The target is a bacterial four-helix bundle protein.

Target sequence: MIREERLRGREARDNVRTYFDHEKLDVYQLELQFITWVTPLIAKVKQRPSEARIAEVLDQLDRASLSALLNTAEGNGRRQRRTRAKFFDDARGSAGECAACLDALVAKNVCAAEEIDEGKQLLLRIASILTKLVDRFDSFASLSIIREEADAQGFEEEDEDKNEE

Starting binder sequence: SDYTVEEARELLERARGLREQLERMLKEAEEKGGSPFKIRKLKAVIKVMKFFEAEARIELREAEEEERRRRGQ

Every structure and effect described here was computed, and none has been confirmed by experiment.

In round 1, with the binder mutation F52D, predicted affinity for the target rose. On the binder's second helix, the phenylalanine had rested against target F20, Y28 and N76. The aspartate instead formed a salt bridge with target K24, suggesting that this spot suits a complementary charge better than a large ring. The binder also shifted, bringing its D2 and Y3 against target R17, and its D2 near the like-charged target D14. This variant became the reference, the design to build on and compare against.

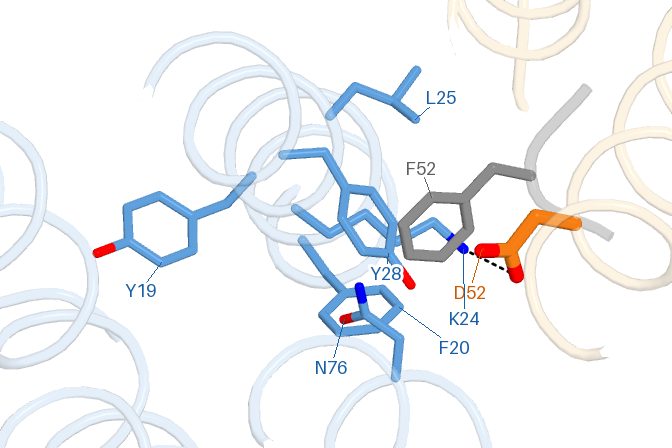
F52D, with the old side chain in gray, the new one in orange, and target residues including F20, K24, Y28 and N76 in blue. Dashes in these pictures mark polar contacts in a single prediction; the text counts only contacts that most of the models share.

Round 2 applied L22W to the reference and yielded a far looser binder in the prediction. The leucine, on the first helix, had made a hydrophobic contact with target L32. With tryptophan there, the binder could not be placed reliably, perhaps because the ring was too big for the space.

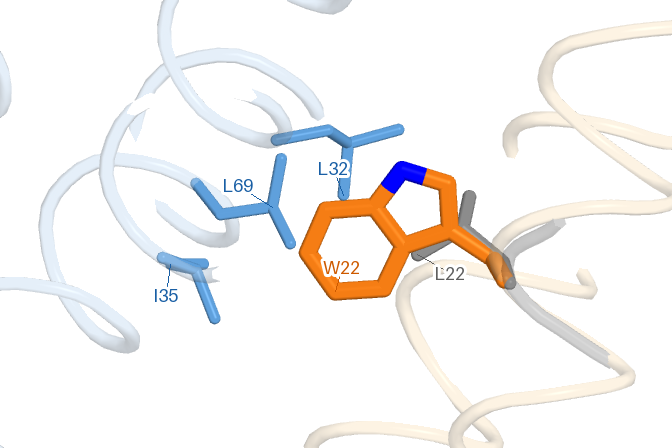
L22W, overlaid on the reference pose, near target L32, I35 and L69.

Round 3 predicted that if R14A and K32R were made, binding would be severely compromised. Binder R14 had lain against target L25, with a salt bridge to D26 and a hydrogen bond to Q29, while binder K32, also on the first helix, had no consistent partner. The variant had no dependable placement. Losing the arginine's interactions is the likelier cause, though the mutations were not tested apart.

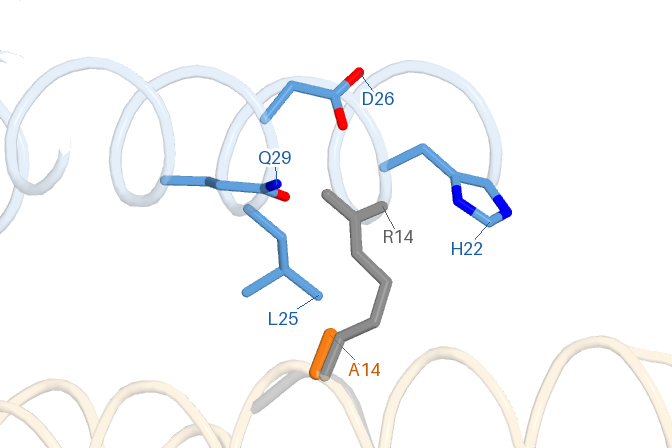
R14A, overlaid on the reference pose, with target H22, L25, D26 and Q29.

Under Y3V and L22P, in round 4, the modelled interface became much weaker. Binder Y3, in the N-terminal loop, had touched target R17 and hydrogen-bonded to D21, and binder L22 had met target L32. No clear binding position remained. Valine lacks tyrosine's hydroxyl and proline tends to disrupt helices, so either could have contributed.

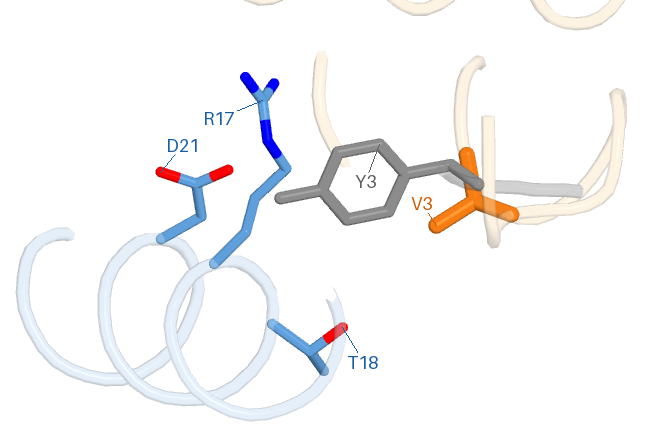
Y3V, overlaid on the reference pose, beside target R17, T18 and D21.

With F37I, in round 5, predicted affinity rose. The phenylalanine, on the second helix, had leaned on target R63 and L66, whereas isoleucine made no lasting contact. Removing the ring may have let the binder settle better elsewhere. As it shifted, its Y3 left target R17 and D21 to hydrogen-bond with the backbone of F20, its L11 moved from target D21 to F20, and its L18 reached target Y28. F37I joined F52D in the reference.

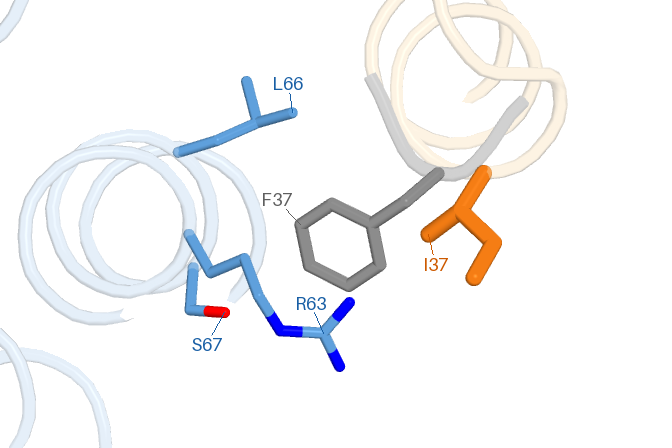
F37I alongside target R63, L66 and S67.

V45G and M49V, applied together in round 6, yielded a far looser predicted binder. On the second helix, V45 had sat against target L69 and L70, and M49 against target Y28. The variant took up a different position, with its V49 against target L143 and I146 and its G45 just grazing I146. Shrinking both side chains plausibly removed too much hydrophobic surface to hold the original site, and glycine may also have destabilized the helix.

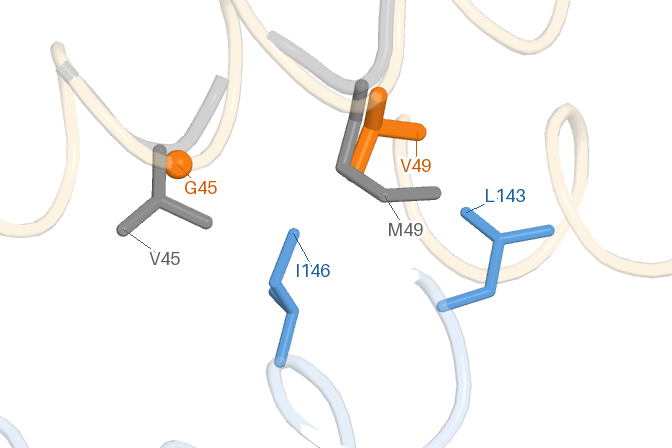
V45G and M49V near target L143 and I146, with the reference binder overlaid on the new pose.

Round 7 indicated that if Q21N were made, binding would be expected to suffer badly. Both glutamine and asparagine touched target L32 from the first helix, but the binder shifted. Its Y3 and L11 left target F20 for D21, with Y3 also meeting target T18, and its D52 lost a hydrogen bond to target Y28. The shorter side chain may have mattered through these distant changes.

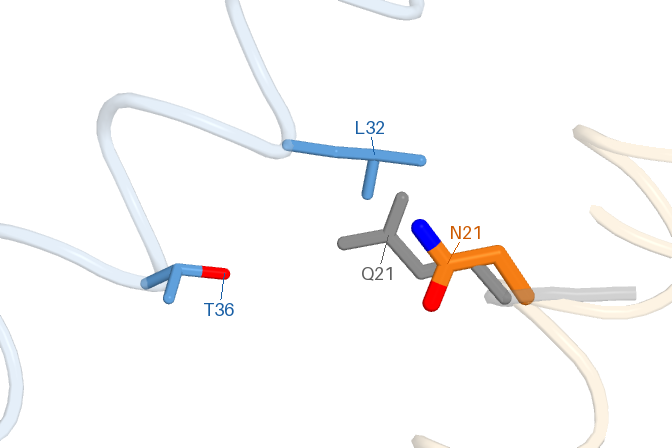
Q21N with target L32 and T36.

Under round 8's R14K and M49V, the computed interface became much weaker. Binder R14 had engaged target L25, D26 and Q29, and binder M49 target Y28, but the variant's position was uncertain. Lysine keeps the charge without arginine's broad hydrogen-bonding group, and valine lacks methionine's reach. Their effects could not be separated.

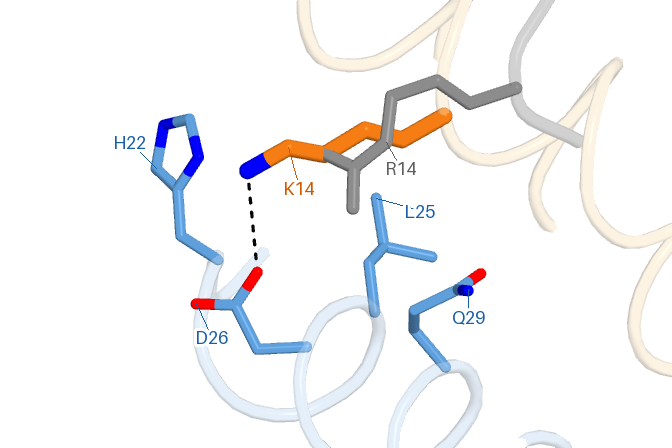
R14K among target H22, L25, D26 and Q29.

With M49I alone, in round 9, predicted affinity fell sharply. Isoleucine still touched target Y28, as methionine had, although the binder shifted. The contacts do not explain the size of the loss. One possibility is that a flexible, unbranched chain fits against the tyrosine better than a branched one.

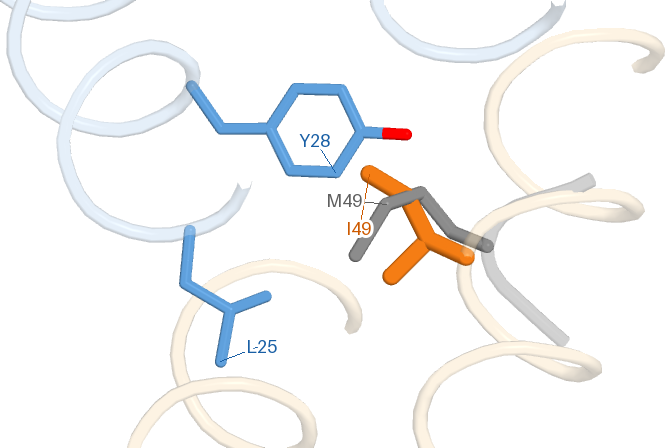
M49I next to target L25 and Y28.

K41W, applied in round 10, yielded a binder predicted to be far looser. The lysine, on the second helix, had lain along target L66 and hydrogen-bonded to S67. Tryptophan left no trustworthy arrangement of the complex, possibly because its rigid bulk could not fit against the target helix.

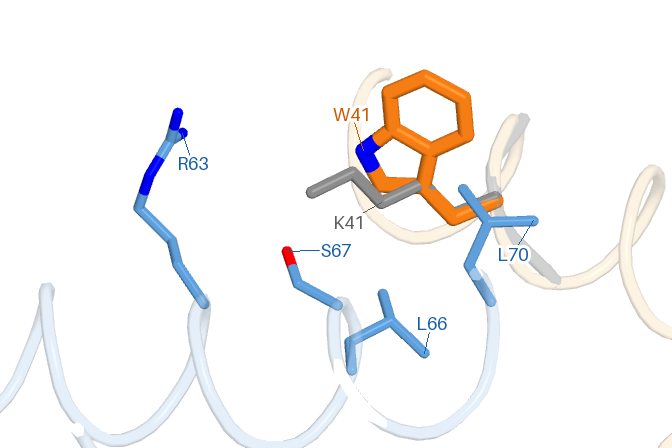
K41W, overlaid on the reference pose, with target R63, L66, S67 and L70.

If Q21Y and V45F were made, round 11 predicted, binding would be heavily compromised. Binder Q21 had met target L32, and binder V45 target L69 and L70. With aromatic rings at both positions, the binder found no convincing seat. Crowding at either could account for that.

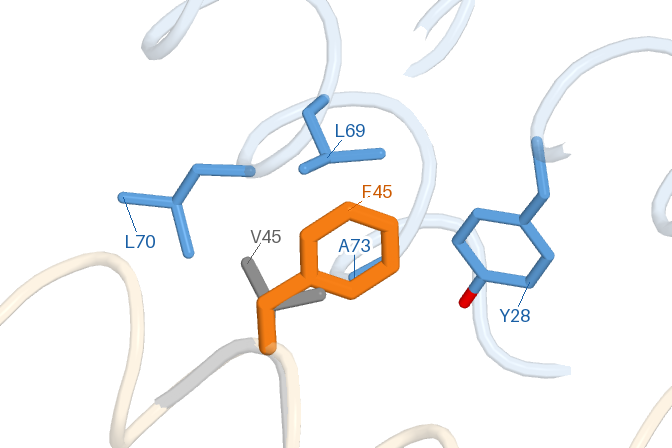
V45F, overlaid on the reference pose, amid target Y28, L69, L70 and A73.

Under V45T, in round 12, the modelled interface became much weaker, and the binder could no longer be positioned with confidence. Threonine is about the size of valine but swaps a methyl for a hydroxyl. This suggests that the greasy patch at target L69 and L70, where valine had sat, needs a nonpolar partner.

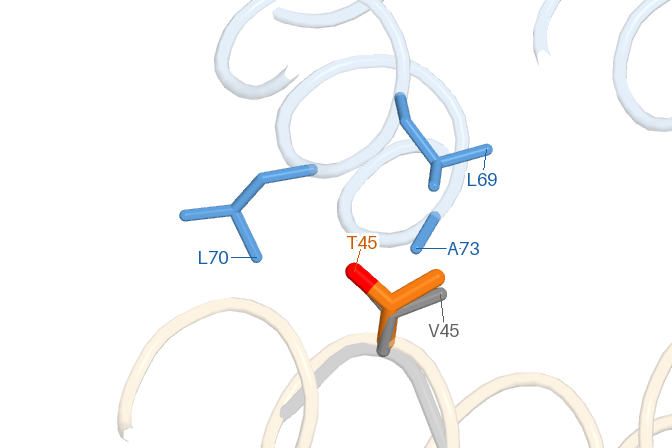
V45T, overlaid on the reference pose, facing target L69, L70 and A73.

With Q21Y and E62D, in round 13, predicted affinity fell steeply. Binder Q21 had rested on target L32, while E62, on the second helix, had only brushed target R17. No reliable complex emerged. Both variants containing Q21Y fared badly, which casts suspicion on the tyrosine, but it was never tested alone.

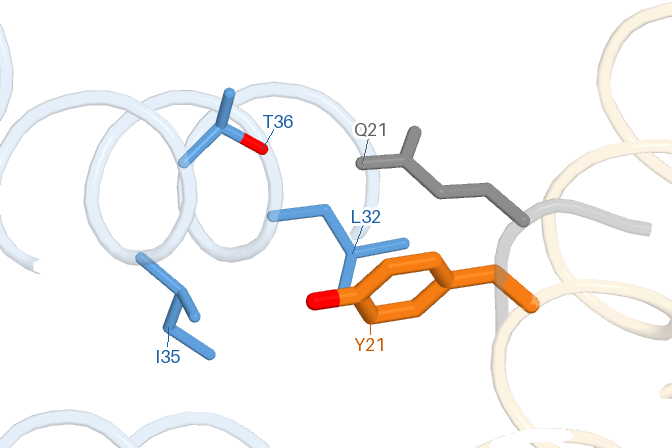
Q21Y near target L32, I35 and T36.

Y3F, applied in round 14, yielded a looser predicted binder. The tyrosine had hydrogen-bonded to the backbone of target F20, whereas phenylalanine held no stable contact, so the hydroxyl probably tethered the loop. Binder D52 also traded its hydrogen bond to target Y28 for one to N76, binder K41 lost its bond to target S67, and binder F51 left target R78.

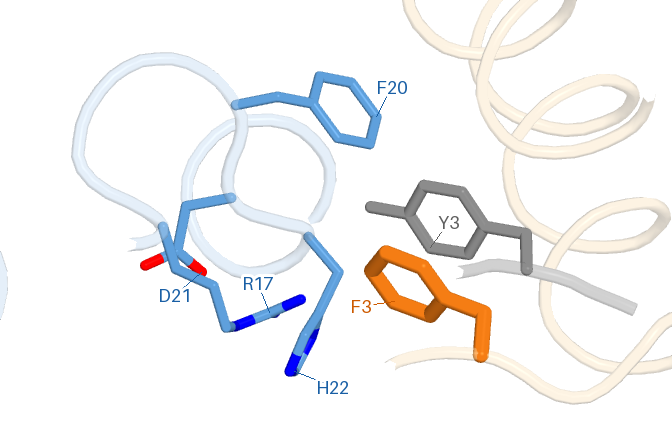
Y3F with target R17, F20, D21 and H22.

Round 15 predicted that if A44F were made, binding would be compromised. The alanine, on the second helix, had only skimmed target L70, and phenylalanine reached L70, A73 and E74. However, binder L11, K41 and F51 lost their respective contacts with target F20, S67 and R78. The ring seems to have gained local contact at the expense of the wider fit.

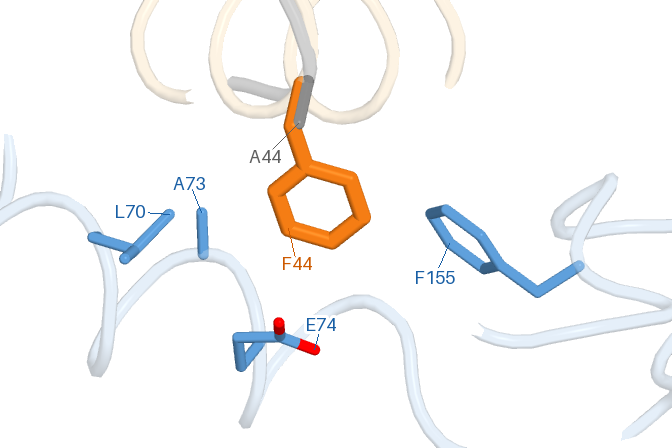
A44F near target L70, A73, E74 and F155, with the reference binder overlaid on the new pose.

Under E55F, in round 16, the computed interface became much weaker. The glutamate, on the second helix, had been at the edge of contact with target R78, and phenylalanine found no regular partner. These contacts explain little, though lost electrostatic attraction to the arginine may have played a part.

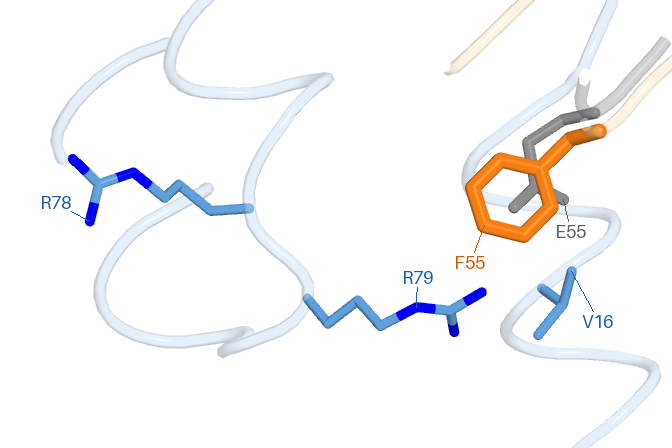
E55F with target V16, R78 and R79.

With K41V and K50R, in round 17, predicted affinity rose. Binder K41 had touched target L66 and hydrogen-bonded to S67, while valine nestled against both L66 and L70. Binder position 50, also on the second helix, had no persistent contact before or after. A compact hydrophobic residue plausibly suits those leucines where tryptophan did not, but neither mutation was isolated. Both were kept.

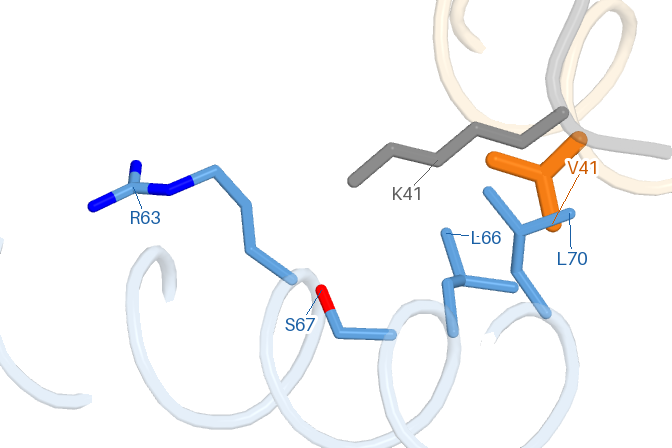
K41V beside target R63, L66, S67 and L70.

That variant, carrying F37I, K41V, K50R and F52D, was the best overall and was predicted to bind far better than the starting design.

Final binder sequence: SDYTVEEARELLERARGLREQLERMLKEAEEKGGSPIKIRVLKAVIKVMRFDEAEARIELREAEEEERRRRGQ

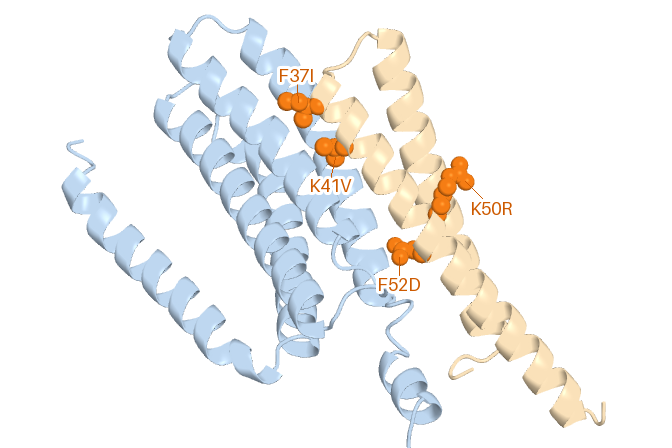
The final complex, with the target in pale blue, the binder in pale orange, and side chains that differ from the start as orange spheres.

For this target, the predictions favor closely fitted hydrophobic side chains flanked by complementary charges. On the binder's first helix, that means L11 against target F20 and H22, L18 against target L25 and Q29, and Q21, L22 and M25 around target L32, with an arginine at 14 to pair with target D26. On the second helix, they favor compact nonpolar residues at 41, 45 and 48 facing target L66, L69, L70 and A73, methionine at 49 against target Y28, and aspartate at 52 to engage target K24 and Y28. At the binder's edges, they prefer tyrosine at 3, isoleucine at 37 and glutamate at 55, each over phenylalanine.

The predictions disfavor bulky rings at binder positions 22, 41 and 44. They also warn against assuming that a conservative swap is safe: a shorter amide at 21, a hydroxyl at 45 and a branched chain at 49 each brought a large loss in predicted binding.